Mutating a minibinder against heme oxygenase

The site on this heme oxygenase from Hyphomicrobiales poses a problem of mixed chemistry. Its helices present aliphatic and aromatic side chains among arginines, acidic residues and glycines, so a binder has to cover nonpolar surface without leaving buried polar groups unpartnered. All structures and binding effects here are computed, not measured.

The target sequence, possibly a single domain of the protein: MEVEAADTTPAIAMMRAATGEAHRRLEDRLAAVAQLSHPERRAELLQRYAALHIPARAALATELEAVPDLDFPDRCRANLLFPFVGRKPLPPFPRPASRAEALGLLYVLEGSTLGGRYIMRALAEQGIDDPDLAFLDPYGHATGVRWRGFLSVLERETAGDADRIKEATRGAIRGFDHAEQVLCEEEP

The starting minibinder, 66 residues long: GYKSIEAHTKKEAKEAHKELVAEIKKNPGDLMLKEMAEFLQDALDDVDDDDDDDDRELIIYLDFGF

Each design mutates the baseline, meaning the best sequence so far. The first baseline is the starting binder, which cannot be placed on the target with confidence.

Design 1. The sequence containing E6->P, in the binder's first strand, is predicted to bind more loosely than the baseline and is dropped. Neither version docks reliably, so contacts offer no explanation. Proline lacks a backbone NH and may disturb the strand's pairing.

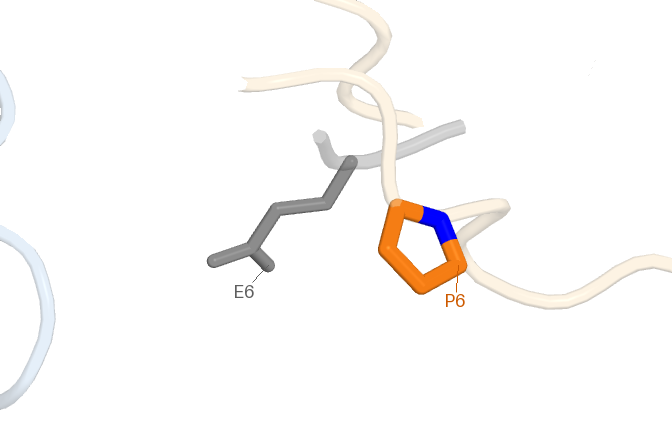
E6->P with the old binder laid onto the new pose, the old side chain gray and the new one orange; target residues, blue in the close-ups, are too distant to appear here. These views use one predicted model apiece and draw its polar contacts as dashes; only those that persist from model to model count as bonds in the text.

Design 2. The predicted affinity of the L31->V/E38->P variant decreases, and the baseline stays. Both mutations lie in the binder's second helix, and its placement remains uncertain. Proline breaks helices and valine favors them less than leucine does, so the fold may suffer.

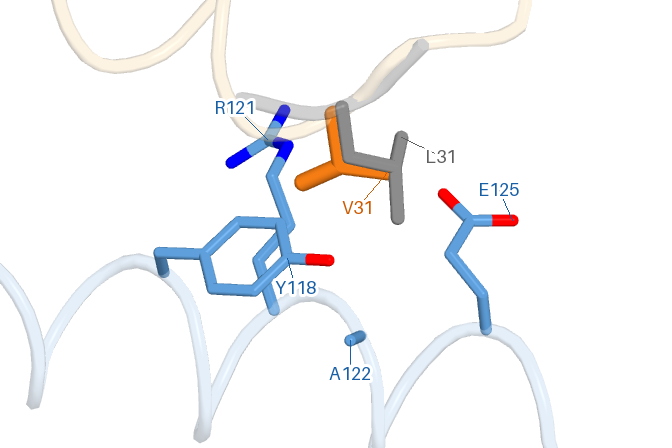
L31->V with target Y118, R121, A122 and E125.

Design 3. Swapping in M32->I/E35->H, also in the second helix, is expected to leave a weaker binder, and neither is kept. The pair adds a beta-branched side chain and removes a negative charge, but without a dependable pose we cannot say which matters.

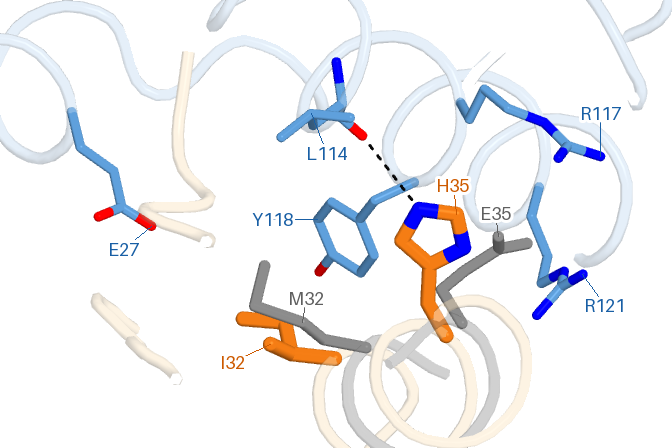
M32->I/E35->H with target E27, L114, R117, Y118 and R121.

Design 4. On a quick look, L31->M/F66->K seems to hurt predicted binding, so it is set aside. The binder gains a more flexible side chain in its second helix and trades its C-terminal aromatic ring for a charge. Losing that nonpolar surface could be costly, though neither complex is defined well enough to tell.

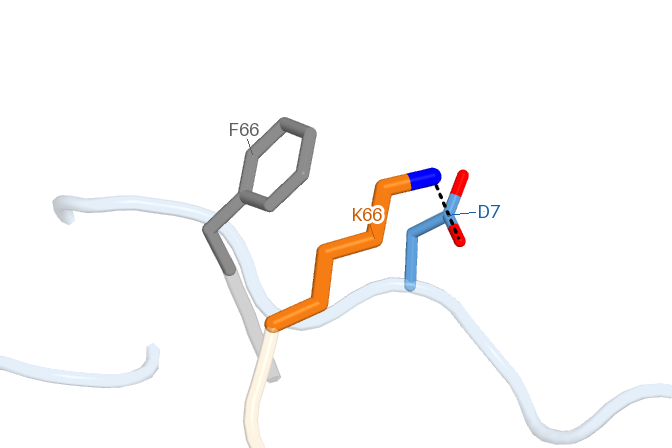
F66->K near target D7, with the old binder laid onto the new pose.

Design 5. Following G1->Y/K34->Q, the modelled complex is about equally stable, and the baseline is unchanged. Adding a ring at the binder's N-terminus while removing a positive charge from its second helix leaves the docking unresolved.

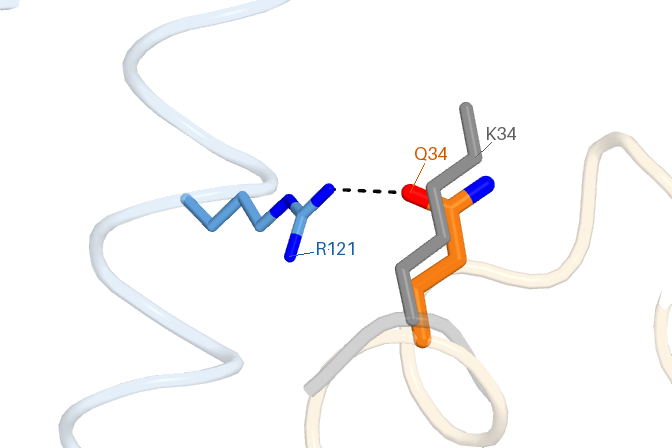
K34->Q beside target R121.

Design 6. Next comes Y2->R/F39->V, and the resulting binder is predicted to be about as tight as the baseline, which stays. Binder R2, in the N-terminal loop, finds no lasting partner. V39, in the second helix, only grazes target L114, R117, T143 and G144.

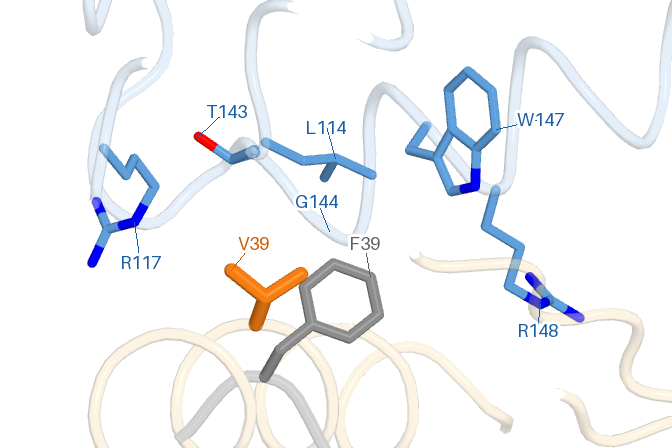
F39->V with target L114, R117, T143, G144, W147 and R148.

Design 7. The sequence containing F39->Q is predicted to bind more tightly and becomes the baseline. The binder now has a defined position, with Q39 in its second helix resting against target L114. Glutamine can pack through its methylenes while offering a polar tip, which plausibly suits this spot better than the purely nonpolar phenylalanine or valine.

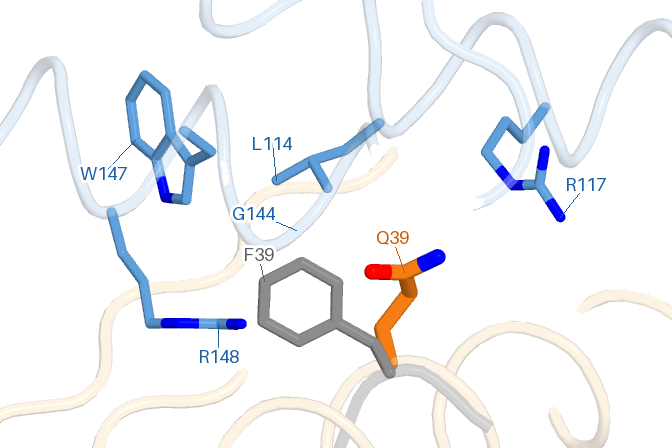
F39->Q with target L114, R117, G144, W147 and R148.

Design 8. The computed affinity of the M32->I/E35->L variant decreases, so both second-helix mutations are discarded. Binder I32 lies against target Y118, as methionine does. Binder E35 packs against target R117 and Y118 and forms salt bridges with R117 and R121; leucine touches the same residues but cannot pair with their charges. Elsewhere, binder Q39 gains a hydrogen bond to the backbone of target G144, while the backbone of binder F66 loses its bond to target E27. The cost cannot be assigned to either mutation alone.

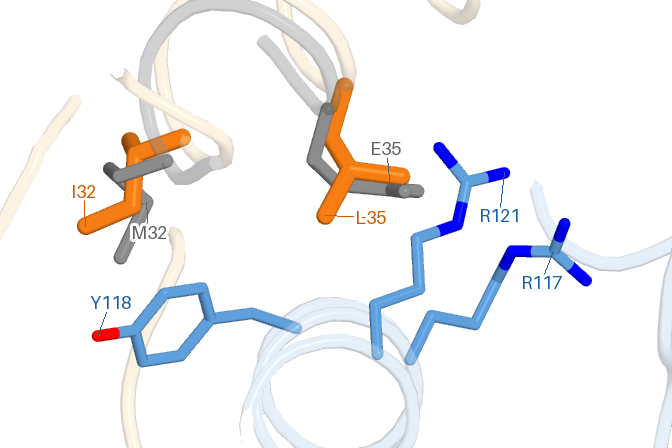
M32->I/E35->L with target R117, Y118 and R121.

Design 9. Swapping in K34->Q/D42->S is expected to make a far stronger binder, and both second-helix mutations join the baseline. Binder K34 only brushes target R121, whereas Q34 hydrogen-bonds to it, probably relieving a repulsion between like charges. Binder S42 replaces aspartate's salt bridge to target R148 with a hydrogen bond. Binder Q39 also gains the bond to the target's G144 backbone, although binder E35 and D46 lose their packing against target Y118 and R148, respectively. Neutral polar groups may let the helix seat better among the arginines, but the credit belongs to the pair.

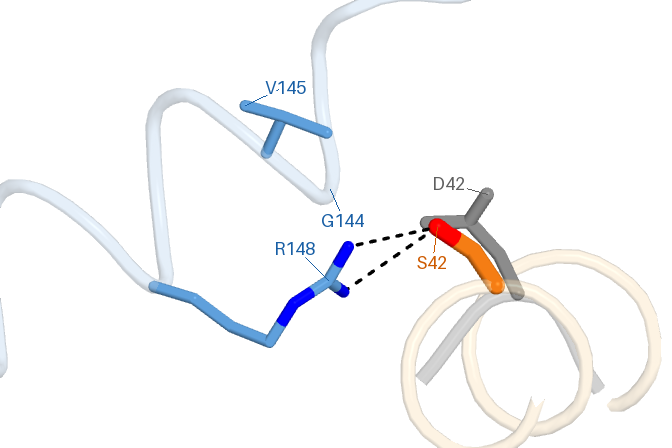
D42->S with target G144, V145 and R148.

Design 10. In the prediction, Y61->F seems to hurt binding badly, and tyrosine stays. In the binder's second strand, Y61 packs against target I12 and R16 and hydrogen-bonds through its backbone to W147. Phenylalanine retains all this and also reaches target A13, while the backbone of binder G1 loses its bond to target D28. Only a hydroxyl has been removed, so it appears to matter, but the local contacts do not show why.

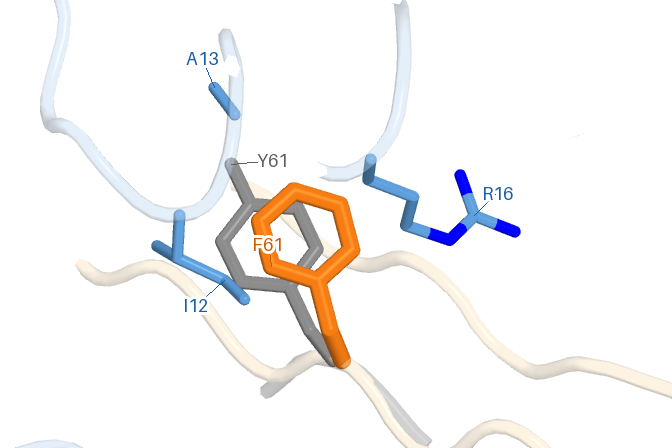
Y61->F with target I12, A13 and R16.

Design 11. Following E35->V/L58->V, the modelled complex is more stable, and both mutations are carried forward. Binder V35 gives up the salt bridges to target R117 and R121, but extends its packing from R117 to Y118 and R121. Position 58, in a binder loop, has no persistent target contact before or after. Those salt bridges are evidently dispensable here, and a compact side chain may fit well against the tyrosine ring and arginine stems, though V58 could contribute through the fold.

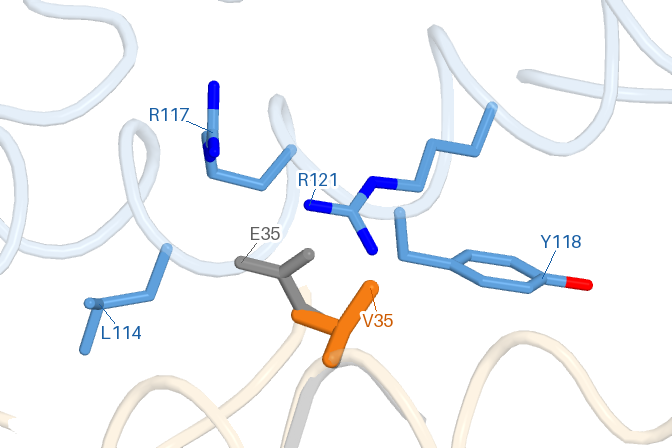
E35->V with target L114, R117, Y118 and R121.

Design 12. The mutations now are D46->E/E57->L, and the resulting binder is predicted to be far looser than the baseline, so neither is kept. In the binder's second helix, E46 preserves aspartate's packing and salt bridge with target R148, while loop position 57 engages nothing steadily either way. Binder S4 gains a hydrogen bond to target R16, and binder G1 loses its bond to target D28. These modest changes do not explain so large a drop.

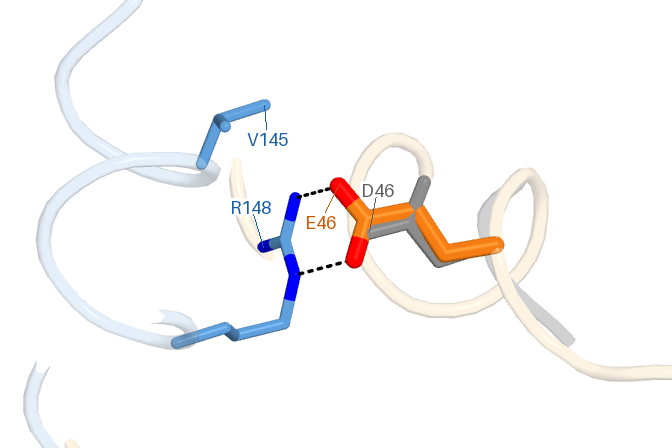
D46->E with target V145 and R148.

Design 13. The sequence containing V21->L/Q39->F is predicted to bind far more loosely and is dropped. Position 21, in the binder's first helix, makes no sustained target contact with either side chain. Binder F39 spreads over target L114, R117, T143 and G144, but cannot make glutamine's hydrogen bond to the G144 backbone. Binder E6 gains packing against target R16, yet both termini lose contacts: G1 with target D28, and F66 with target E27 and A179. The ring may be nudging the whole binder out of position.

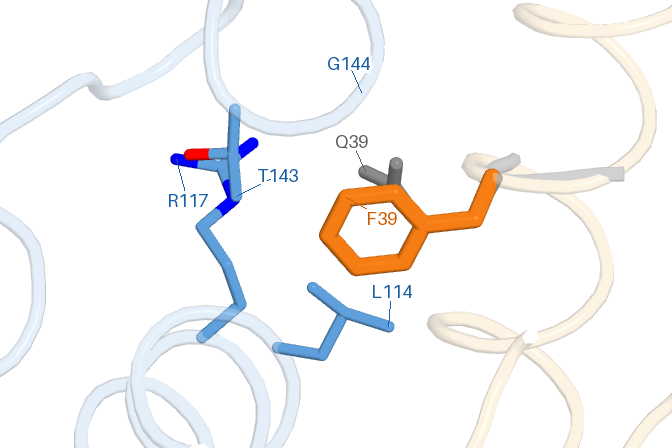
Q39->F with target L114, R117, T143 and G144.

Design 14. The predicted affinity of the Q39->F/I60->F variant falls steeply, and the baseline holds. Neither residue at position 60, in the binder's second strand, touches the target consistently. Binder F39 again trades its hydrogen bond for broader packing, and the terminal bonds to target D28 and E27 again disappear. Binder V35 also comes away from target R117, while the backbone of binder F64 gains a bond to target H23. Together with designs 7 and 13, this points to F39 as the likely cause.

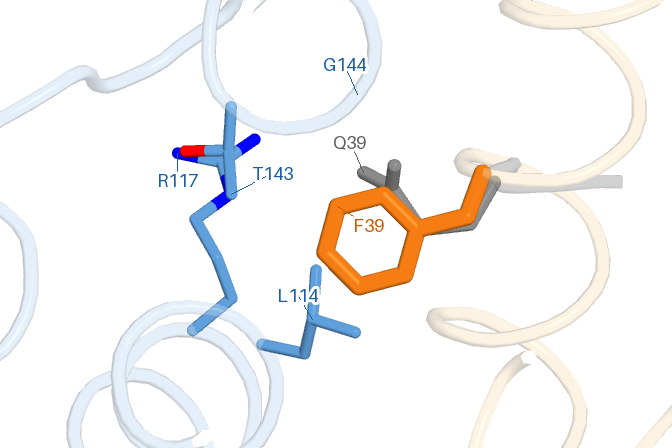
Q39->F among target L114, R117, T143 and G144.

Design 15. Swapping in L31->D/F66->L is expected to leave a far weaker binder, and the pair is rejected. In the baseline, second-helix L31 lies against target Y118, R121, A122 and E125. The binder's terminal F66 nestles among target L26, L52, V108, S112, A179 and L183, with its backbone bonded to E27. The mutant no longer docks in any dependable way. Aspartate may be unwelcome near target E125, and leucine may underfill the ring's pocket, but the effects cannot be separated.

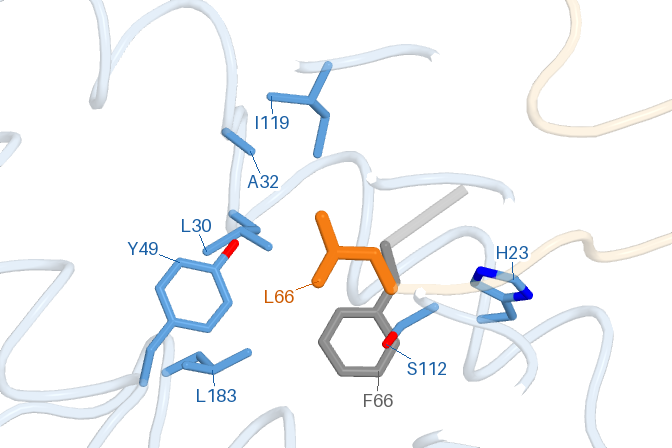
F66->L with target H23, L30, A32, Y49, S112, I119 and L183.

The best sequence overall is design 11, which carries K34->Q/E35->V/F39->Q/D42->S/L58->V. It has a confidently modelled interface and is predicted to bind far better than the start.

Its sequence: GYKSIEAHTKKEAKEAHKELVAEIKKNPGDLMLQVMAEQLQSALDDVDDDDDDDDREVIIYLDFGF

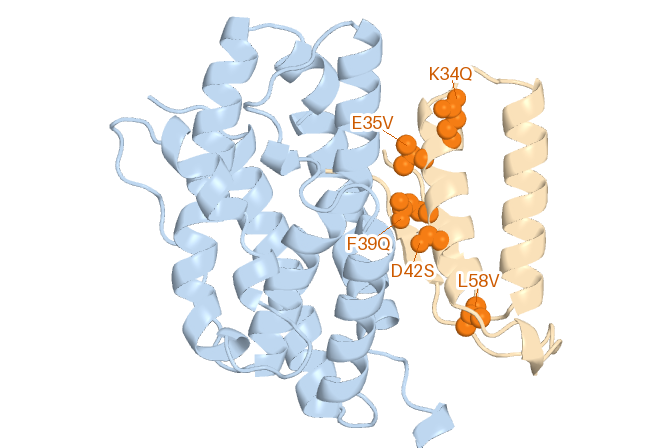
The final complex, with the target pale blue, the binder pale orange and the side chains that differ from the start as orange spheres.

Against this target, the predictions favor a second helix that is nonpolar at one end and more polar further along. Binder L31, M32 and a compact V35 cover the surface around target Y118, while E38 pairs with target R121. Binder Q39, the only individually isolated gain, packs against target L114 and hydrogen-bonds to the G144 backbone. Neutral Q34 and S42 are favored together, and binder S42, A43 and D46 all meet target R148.

Beyond that helix, the favored binder keeps tyrosine at 61 against target I12 and R16, acidic E6 and D63 paired with target R16, and nonpolar L62 and F64 on target L114. Its Y2 rests against target H23 and R24, its F66 occupies a largely hydrophobic pocket, and its terminal backbones bond to target D28 and E27.

The predictions argue most clearly against phenylalanine at binder positions 39 and 61, even though it touches more of the target. They also disfavor proline at 6 and, on evidence from paired mutations only, proline at 38, isoleucine at 32, replacement of L31 or F66, and D46->E/E57->L.